Biochemist: The target is an SHSP domain-containing protein from the Patescibacteria group, possibly just one domain of it.

Target sequence: MILNGDVGRAALARAKEKASGAMEEWQVEHQEGQLAVDVYETKKEVVIVSTMAGADTSHIEVYIHSDLLTIRGRRVMPVDADEIENTFHQECFWGTFSRSIVLPVEVKADLAAAEYVNGVLTVRVPKQRMDAKIPVVIVEE

Starting binder: SMTPAQVLRKFYQRHKDSPELDTPENVDDLVRLARESGLTEDEVDRIVLVLYLNADDPGFKAQLARN

Here is the predicted structure of the unmutated complex.
């Protein structure tokens, strides 16, 4: 049933176009596993925390659908490449990054809030379902 | 019906031994699985994008490997 890849190839082409077209400065790379993320659940919320020092604050994006969350952004090297005469060591990642997260539960995406403070992104989003004590209405006939 | 993440987890279980998760042939299977699971076409495209962006991320794969 999956013999030739035609449907998959078309779907991948659409994905590649969306990844590139969403932000003009984005570079799409299969080696974009550079973002460290923590996911916590509280009574009422899912909380996602990511350290991303040096991120370009005008290019941080968070997308949520159902139980999937995606963070996209860009980390900009603070040294003008034209001024560099020699590179002796390089371990930092500069450039576009993306990370998708499986959430433990479905969330209310339209109530999500995100903030970036001191190089840390925090996303808080209410859960779709929360424990609640339900009043019982007694109807007697 | 299944959520987007549940579809991705099932896809991962089928293809976890593949050298590359996001080959055209594997994505054929993802699209078929997603449609059979009741996802909309927008959701199908979204999970393909998620796979494309994260196929080589060990943290993402670890989340998919968990039940």
């Amino acid at each position: 049933m999956i013999l030739n890849g035609d449907v998959g190839r078309a779907a991948l082409a659409r994905a590649k176009e969306k990844a590139s077209g969403a932000m003009e400065e984005w570079q799409v790379e299969h080696q974009e596993g550079q973002l460290a993320v923590d996911v916590y659940e509280t009574k009422k919320e899912v909380v996602i925390v990511s350290t991303m020092a040096g991120a370009d604050t005008s290019h941080i994006e968070v997308y949520i659908h159902s139980d999937l969350l995606t963070i996209r952004g860009r980390r900009v090297m603070p040294v003008d490449a034209d001024e560099i005469e020699n590179t002796f060591h390089q371990e930092c990642f500069w450039g576009t990054f993306s990370r998708s997260i499986v959430l433990p539960v479905e969330v209310k995406a339209d109530l999500a809030a995100a903030e970036y403070v001191n190089g840390v992104l925090t996303v808080r989003v209410p859960k779709q379902r929360m424990d609640a004590k339900i009043p019982v209405v007694i109807v007697e006939e | 019906s299944m959520t987007p993440a549940q579809v991705l987890r099932k896809f991962y279980q089928r293809h976890k031994d593949s050298p590359e998760l996001d080959t055209p042939e594997n994505v054929d299977d993802l699209v078929r699985l997603a449609r059979e699971s009741g996802l909309t076409e927008d959701e199908v495209d979204r999970i393909v994008l998620v796979l494309y962006l994260n196929a080589d991320d060990p943290g993402f794969k670890a989340q998919l490997a968990r039940n």

Structural biologist: Every structure and binding outcome here is computed from a model of the interface, not measured.

Biochemist: The first step changes the binder's glutamate 25 to methionine and aspartate 28 to tyrosine, both in helix 2. What happens?

Structural biologist: The variant is predicted to bind more weakly, so the starting design remains the template. Asp28 hydrogen-bonds to the target backbone at Gly5, Val7 and Gly8. Tyr28 only rests against target Asn4 and Val7, and Met25's added contact probably cannot compensate.

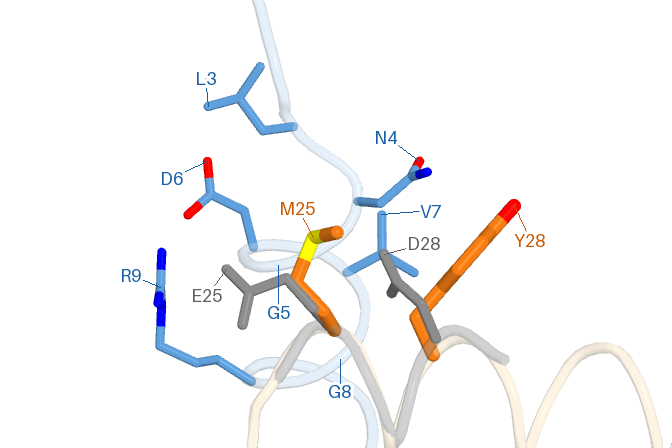
Aspartate 28 to tyrosine and glutamate 25 to methionine near target Asn4 to Gly8, with old side chains gray, new ones orange and target residues blue. Each close-up shows one of several predicted models, with close polar atoms joined by dashes; the discussion ignores those that don't recur across predictions.

Biochemist: What about aspartate 28 to serine, arginine 32 to lysine and valine 48 to threonine?

Structural biologist: These are predicted to be roughly neutral and are not kept. Ser28 still hydrogen-bonds to the target backbone, at Asn4 and Gly8, which may explain the tolerance. Lys32 lets go of target Met1, while Thr48 in helix 3 stays against target Ala11 and Leu12.

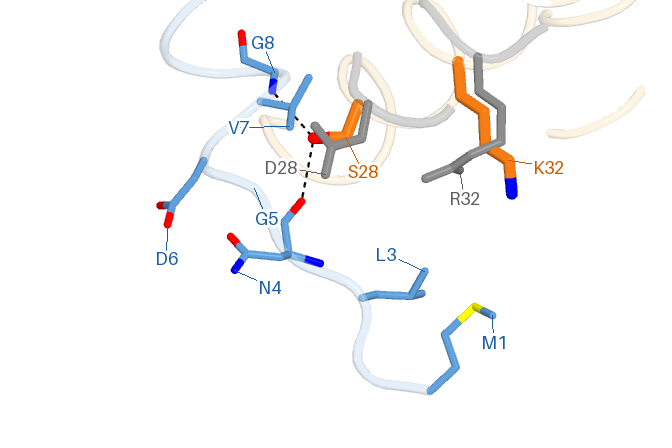
Aspartate 28 to serine and arginine 32 to lysine near target Met1, Asn4 and Gly8.

Biochemist: And alanine 5 to phenylalanine, proline 24 to leucine and valine 27 to isoleucine?

Structural biologist: Predicted binding is much weaker, with no reliable placement of the binder. In the template, Ala5 in helix 1 sits against target Asp67, Leu68 and Val102, while Pro24 and Val27 meet target Leu12. Larger side chains may crowd either patch.

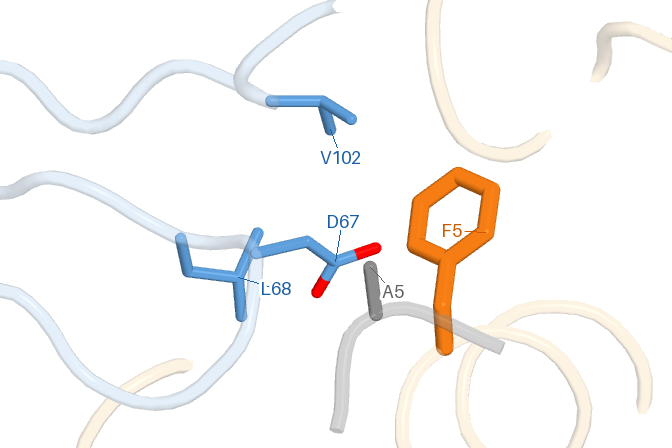
Alanine 5 to phenylalanine beside target Asp67, Leu68 and Val102.

Biochemist: Next come threonine 3 to lysine, serine 37 to alanine and arginine 46 to glutamate.

Structural biologist: This variant is predicted to bind more tightly and becomes the template. Lys3, just before helix 1, trades a hydrogen bond to target Asp67 for a salt bridge with target Glu106. Glu46 in helix 3 stays against target His65 and pairs with target Lys18, while position 37 has no steady contact before or after. Complementary charge is a plausible cause, though no edit is isolated.

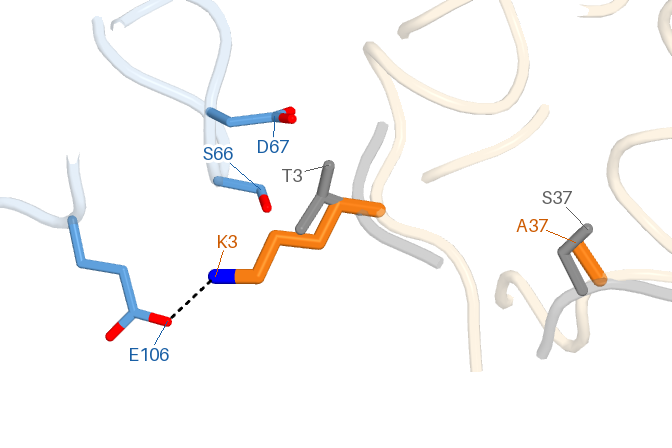
Threonine 3 to lysine and serine 37 to alanine, with target Ser66, Asp67 and Glu106.

Biochemist: How about lysine 3 to histidine, valine 27 to tyrosine and glutamate 43 to threonine?

Structural biologist: The set is predicted to be strongly deleterious, and the binding arrangement becomes uncertain. Mostly uncharged histidine is a poor partner for target Glu106, and tyrosine may be too bulky beside target Gly8 and Leu12. The binder's Glu43 only grazes target His65 in the template.

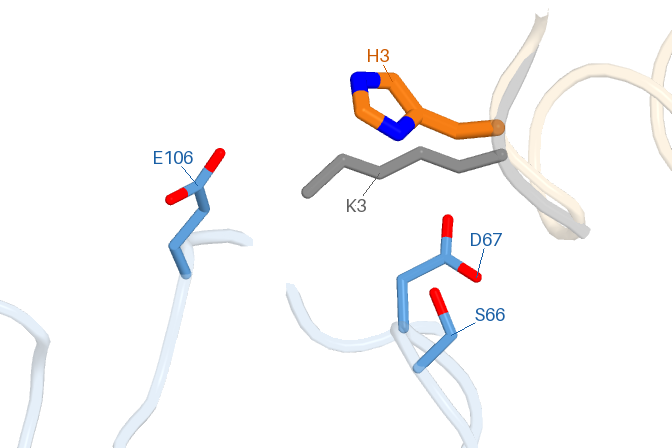
Lysine 3 to histidine, overlaid on the template's pose near target Asp67 and Glu106.

Biochemist: What follows from leucine 8 to aspartate with arginine 32 to glutamine?

Structural biologist: Far weaker binding is predicted, without a dependable model of the complex. Leu8 in helix 1 makes a hydrophobic contact with target Leu68, where burying a charge would be costly. It is the likelier cause, since the binder tolerates losing Arg32's contact in the second step.

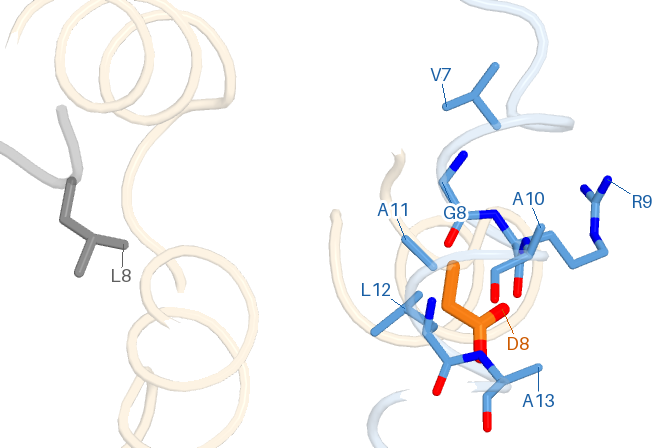
Leucine 8 to aspartate, overlaid on the template's pose, with target Val7 to Ala13.

Biochemist: In helix 4, what do glycine 59 to alanine and glutamine 63 to aspartate do?

Structural biologist: The pair is predicted to bind much more weakly. In the template, Gly59's backbone hydrogen-bonds to target Arg99, and Gln63 bonds to both that arginine and the target's Val102 backbone. All these bonds disappear. Aspartate is shorter and lacks glutamine's hydrogen-bond donor, so it probably cannot span this strand.

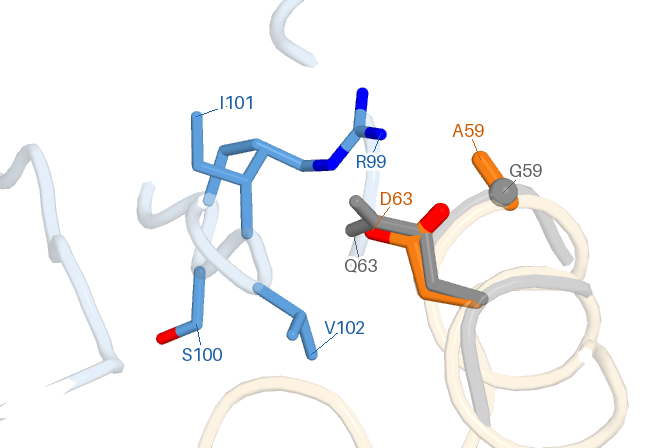
Glutamine 63 to aspartate and glycine 59 to alanine along target Arg99 to Val102.

Biochemist: And aspartate 29 to valine with arginine 32 to leucine, in helix 2?

Structural biologist: Little change is predicted, and the template stays. Val29 gives up contact with target Leu3, while Leu32 picks it up and still meets target Met1. The contacts at the target's N-terminus seem merely redistributed.

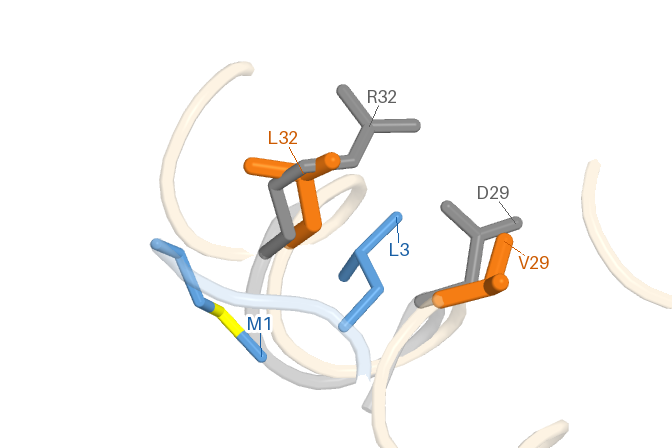
Arginine 32 to leucine and aspartate 29 to valine beside target Met1 and Leu3.

Biochemist: What of glutamate 25 to aspartate and aspartate 45 to phenylalanine?

Structural biologist: Together they are predicted to be deleterious. Asp25 gains a hydrogen bond to the target's Gly5 backbone, but helix 3 loses the salt bridge between Asp45 and target Arg14. Phe45 lies against target Arg14, Ala15 and Lys18, a positive patch that probably prefers an acid.

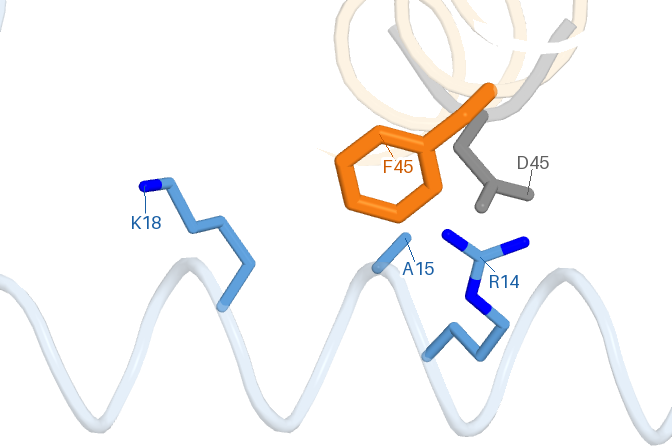
Aspartate 45 to phenylalanine beside target Arg14, Ala15 and Lys18.

Biochemist: Now take leucine 8 to isoleucine, threonine 23 to leucine and leucine 53 to phenylalanine.

Structural biologist: The model predicts much weaker binding. Ile8, branched nearer its backbone, hardly reaches target Leu68, and loop position 23 loses a faint contact with target Leu12. Phe53 in helix 3 keeps target Ser98 but exchanges target Arg72 for Met23 and Trp26. Shape may matter as much as hydrophobicity here.

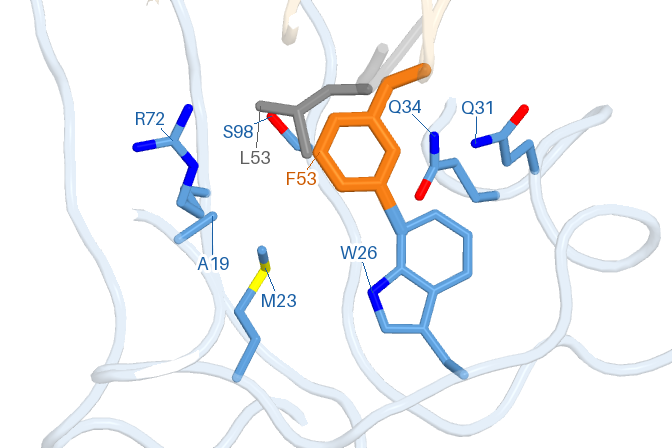
Leucine 53 to phenylalanine among target Met23, Trp26, Arg72 and Ser98.

Biochemist: And leucine 8 to histidine with leucine 53 to tyrosine?

Structural biologist: These too are predicted to be strongly deleterious. His8 only brushes target Leu68, and Tyr53 leaves target Arg72 for Ala19 while keeping Ser98. Both binder leucines change again, so their contributions cannot be separated.

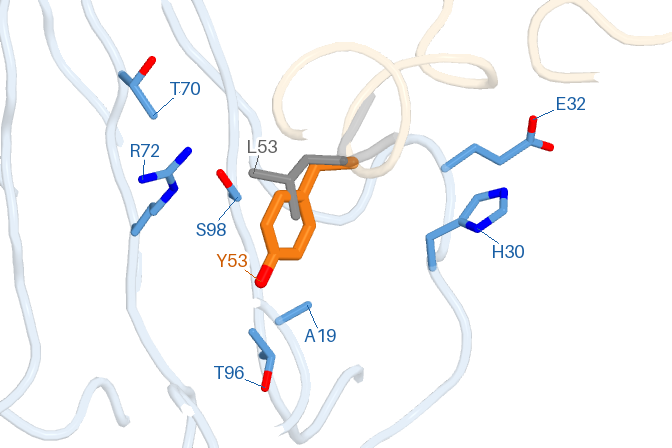
Leucine 53 to tyrosine near target Ala19, Arg72 and Ser98.

Biochemist: What if lysine 3 to threonine joins glycine 59 to alanine and glutamine 63 to aspartate?

Structural biologist: That variant is predicted to bind far more weakly. Thr3 recovers its hydrogen bond to target Asp67 but gives up the salt bridge to target Glu106. Asp63 touches target Val102, yet the helix 4 hydrogen bonds are again missing, which probably matters most.

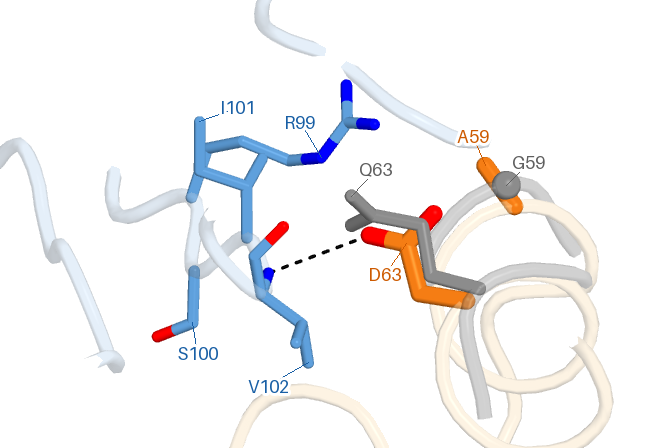
Glutamine 63 to aspartate and glycine 59 to alanine beside target Arg99 to Val102.

Biochemist: How do glutamate 25 to proline, glutamate 46 to asparagine and tyrosine 52 to valine fare?

Structural biologist: Weaker binding is predicted. Pro25, like the glutamate, hardly meets the target. Asn46 keeps target His65 but cannot form the salt bridge with Lys18. The smaller Val52 in helix 3 retains target Leu12 and gains Leu3 and Val28, but loses Lys16. Helix 1 also slips off target Leu68, so several losses may contribute.

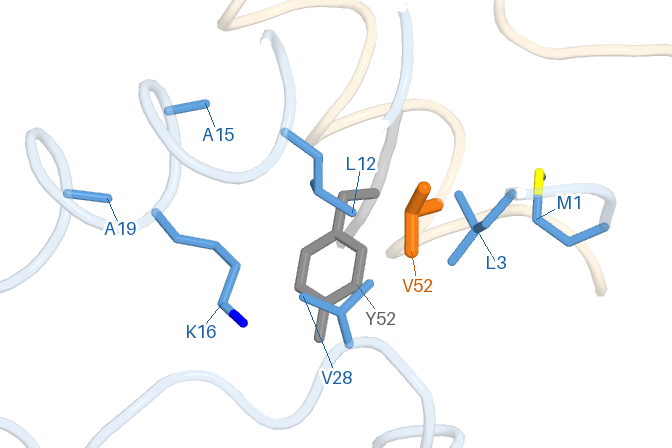
Tyrosine 52 to valine among target Leu3, Leu12, Lys16 and Val28.

Biochemist: What about proline 24 to histidine and valine 50 to leucine?

Structural biologist: They are predicted to be highly deleterious, leaving the binder's position unresolved. In the template, Pro24 nestles against target Gly5, Arg9 and Leu12, and Val50 in helix 3 against target Leu68 and Ser100. Either site may lack room for more bulk.

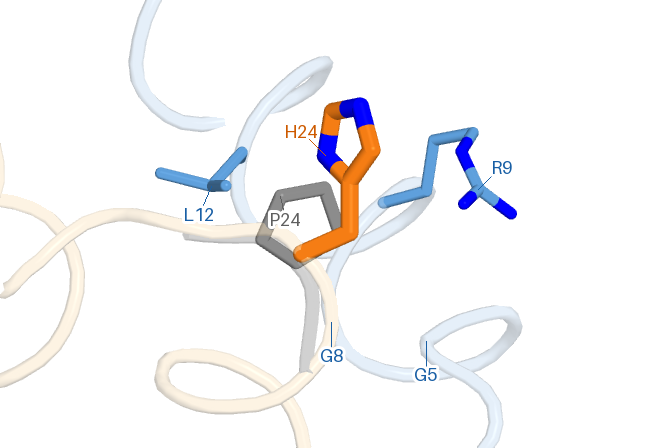
Proline 24 to histidine, overlaid on the template's pose near target Gly5, Arg9 and Leu12.

Biochemist: Then aspartate 28 to serine, aspartate 57 to asparagine and glutamine 63 to leucine?

Structural biologist: Predicted binding is far weaker, and no trustworthy arrangement emerges. Asparagine removes the charge that pairs loop residue Asp57 with target Arg99, and leucine cannot supply Gln63's side-chain hydrogen bonds. Since Ser28 is tolerated in the second step, these are the likelier causes.

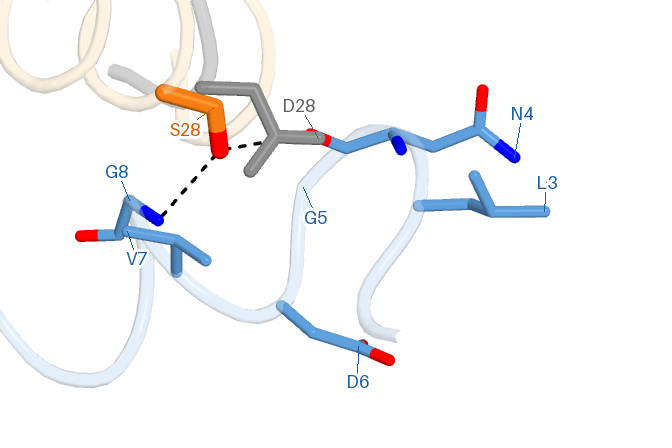
Aspartate 28 to serine beside target Leu3 to Gly8.

Biochemist: And leucine 39 to phenylalanine with aspartate 56 to asparagine, both in loops?

Structural biologist: The pair is predicted to be beneficial and enters the template. Position 39 has no lasting target contact either way, and Asn56 loses a backbone hydrogen bond to target Gln34. Elsewhere, the binder's Pro4, Asp45 and Tyr52 gain contact with target Leu68, Arg14 and Ala15, respectively. The edited residues' own contacts do not explain the gain.

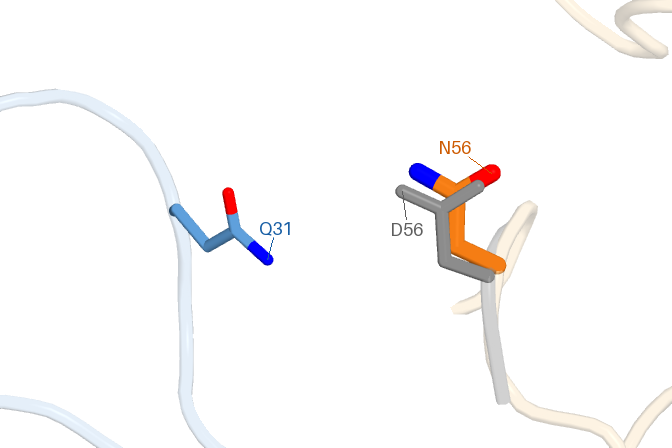
Aspartate 56 to asparagine near target Gln31.

Biochemist: What happens with arginine 35 to phenylalanine and glutamine 63 to arginine?

Structural biologist: The variant is predicted to bind much more weakly, with no convincing fit. Arg35 in helix 2 only skims target Val7, whereas Gln63 hydrogen-bonds to target Arg99. An arginine at position 63 would bring like charges together, a plausible penalty.

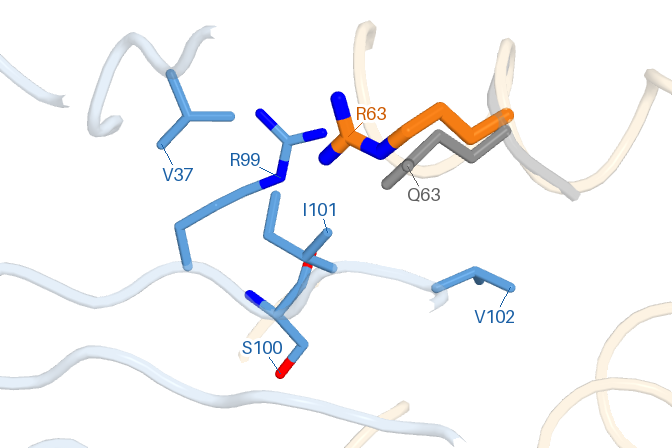
Glutamine 63 to arginine, overlaid on the template's pose near target Arg99 to Val102.

Biochemist: And aspartate 45 to glutamate with aspartate 57 to tyrosine?

Structural biologist: A strongly deleterious effect is predicted, and the complex cannot be modelled reliably. Tyrosine cannot maintain the salt bridge to target Arg99. Glutamate keeps the charge suited to target Arg14, although its extra length could disturb that pairing.

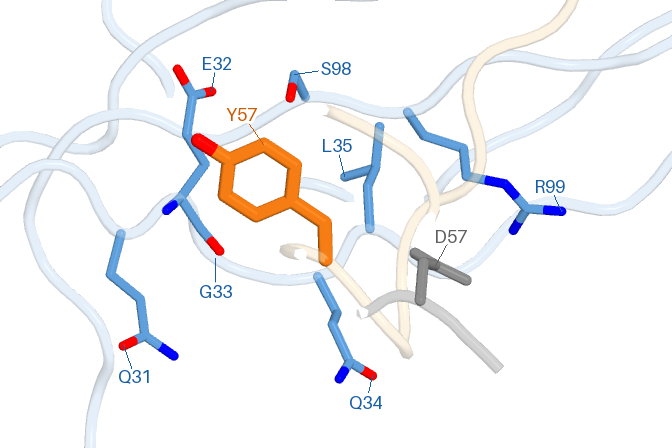
Aspartate 57 to tyrosine, overlaid on the template's pose near target Gln34 and Arg99.

Biochemist: Which design comes out best overall?

Structural biologist: The one carrying threonine 3 to lysine, serine 37 to alanine, leucine 39 to phenylalanine, arginine 46 to glutamate and aspartate 56 to asparagine. It is predicted to bind much more tightly than the start, with a confidently modelled interface.

Final binder: SMKPAQVLRKFYQRHKDSPELDTPENVDDLVRLAREAGFTEDEVDEIVLVLYLNANDPGFKAQLARN

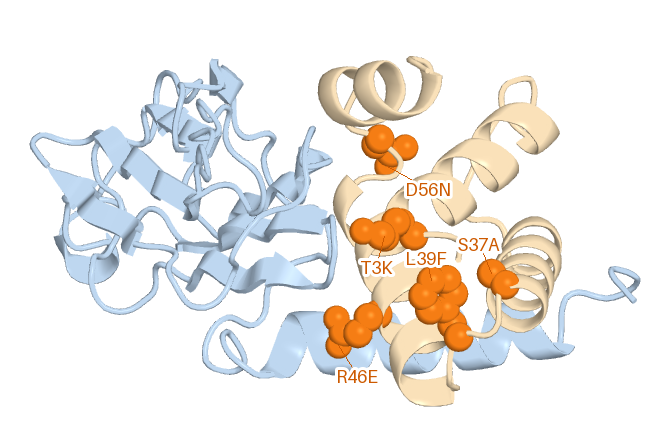
The final complex, with the target pale blue, the binder pale orange and side chains that differ from the start as orange spheres.

Biochemist: So what does this target want from a binder?

Structural biologist: The predictions favor matched charges: the binder's Lys3 facing target Glu106, and acids at binder positions 45, 46 and 57 facing target Arg14, Lys18 and Arg99. They also favor hydrogen bonding, from aspartate or possibly serine at 28 to the start of the target's helix, and from Asn54 and Gln63 to the target strand around Arg99 and Ser100.

The favored nonpolar contacts are mostly compact. The binder's Ala5 meets target Val102, Leu8 and Val50 meet Leu68, Pro24 and Val27 meet Leu12, and Leu53 meets Arg72, while the larger Tyr52 lies along the target's helix. Binder positions 29 and 32 look more forgiving.

Because edits always come in groups, these preferences are inferences. Still, the predictions argue against enlarging the compact residues, breaking the salt bridges, or replacing Leu8 or Gln63.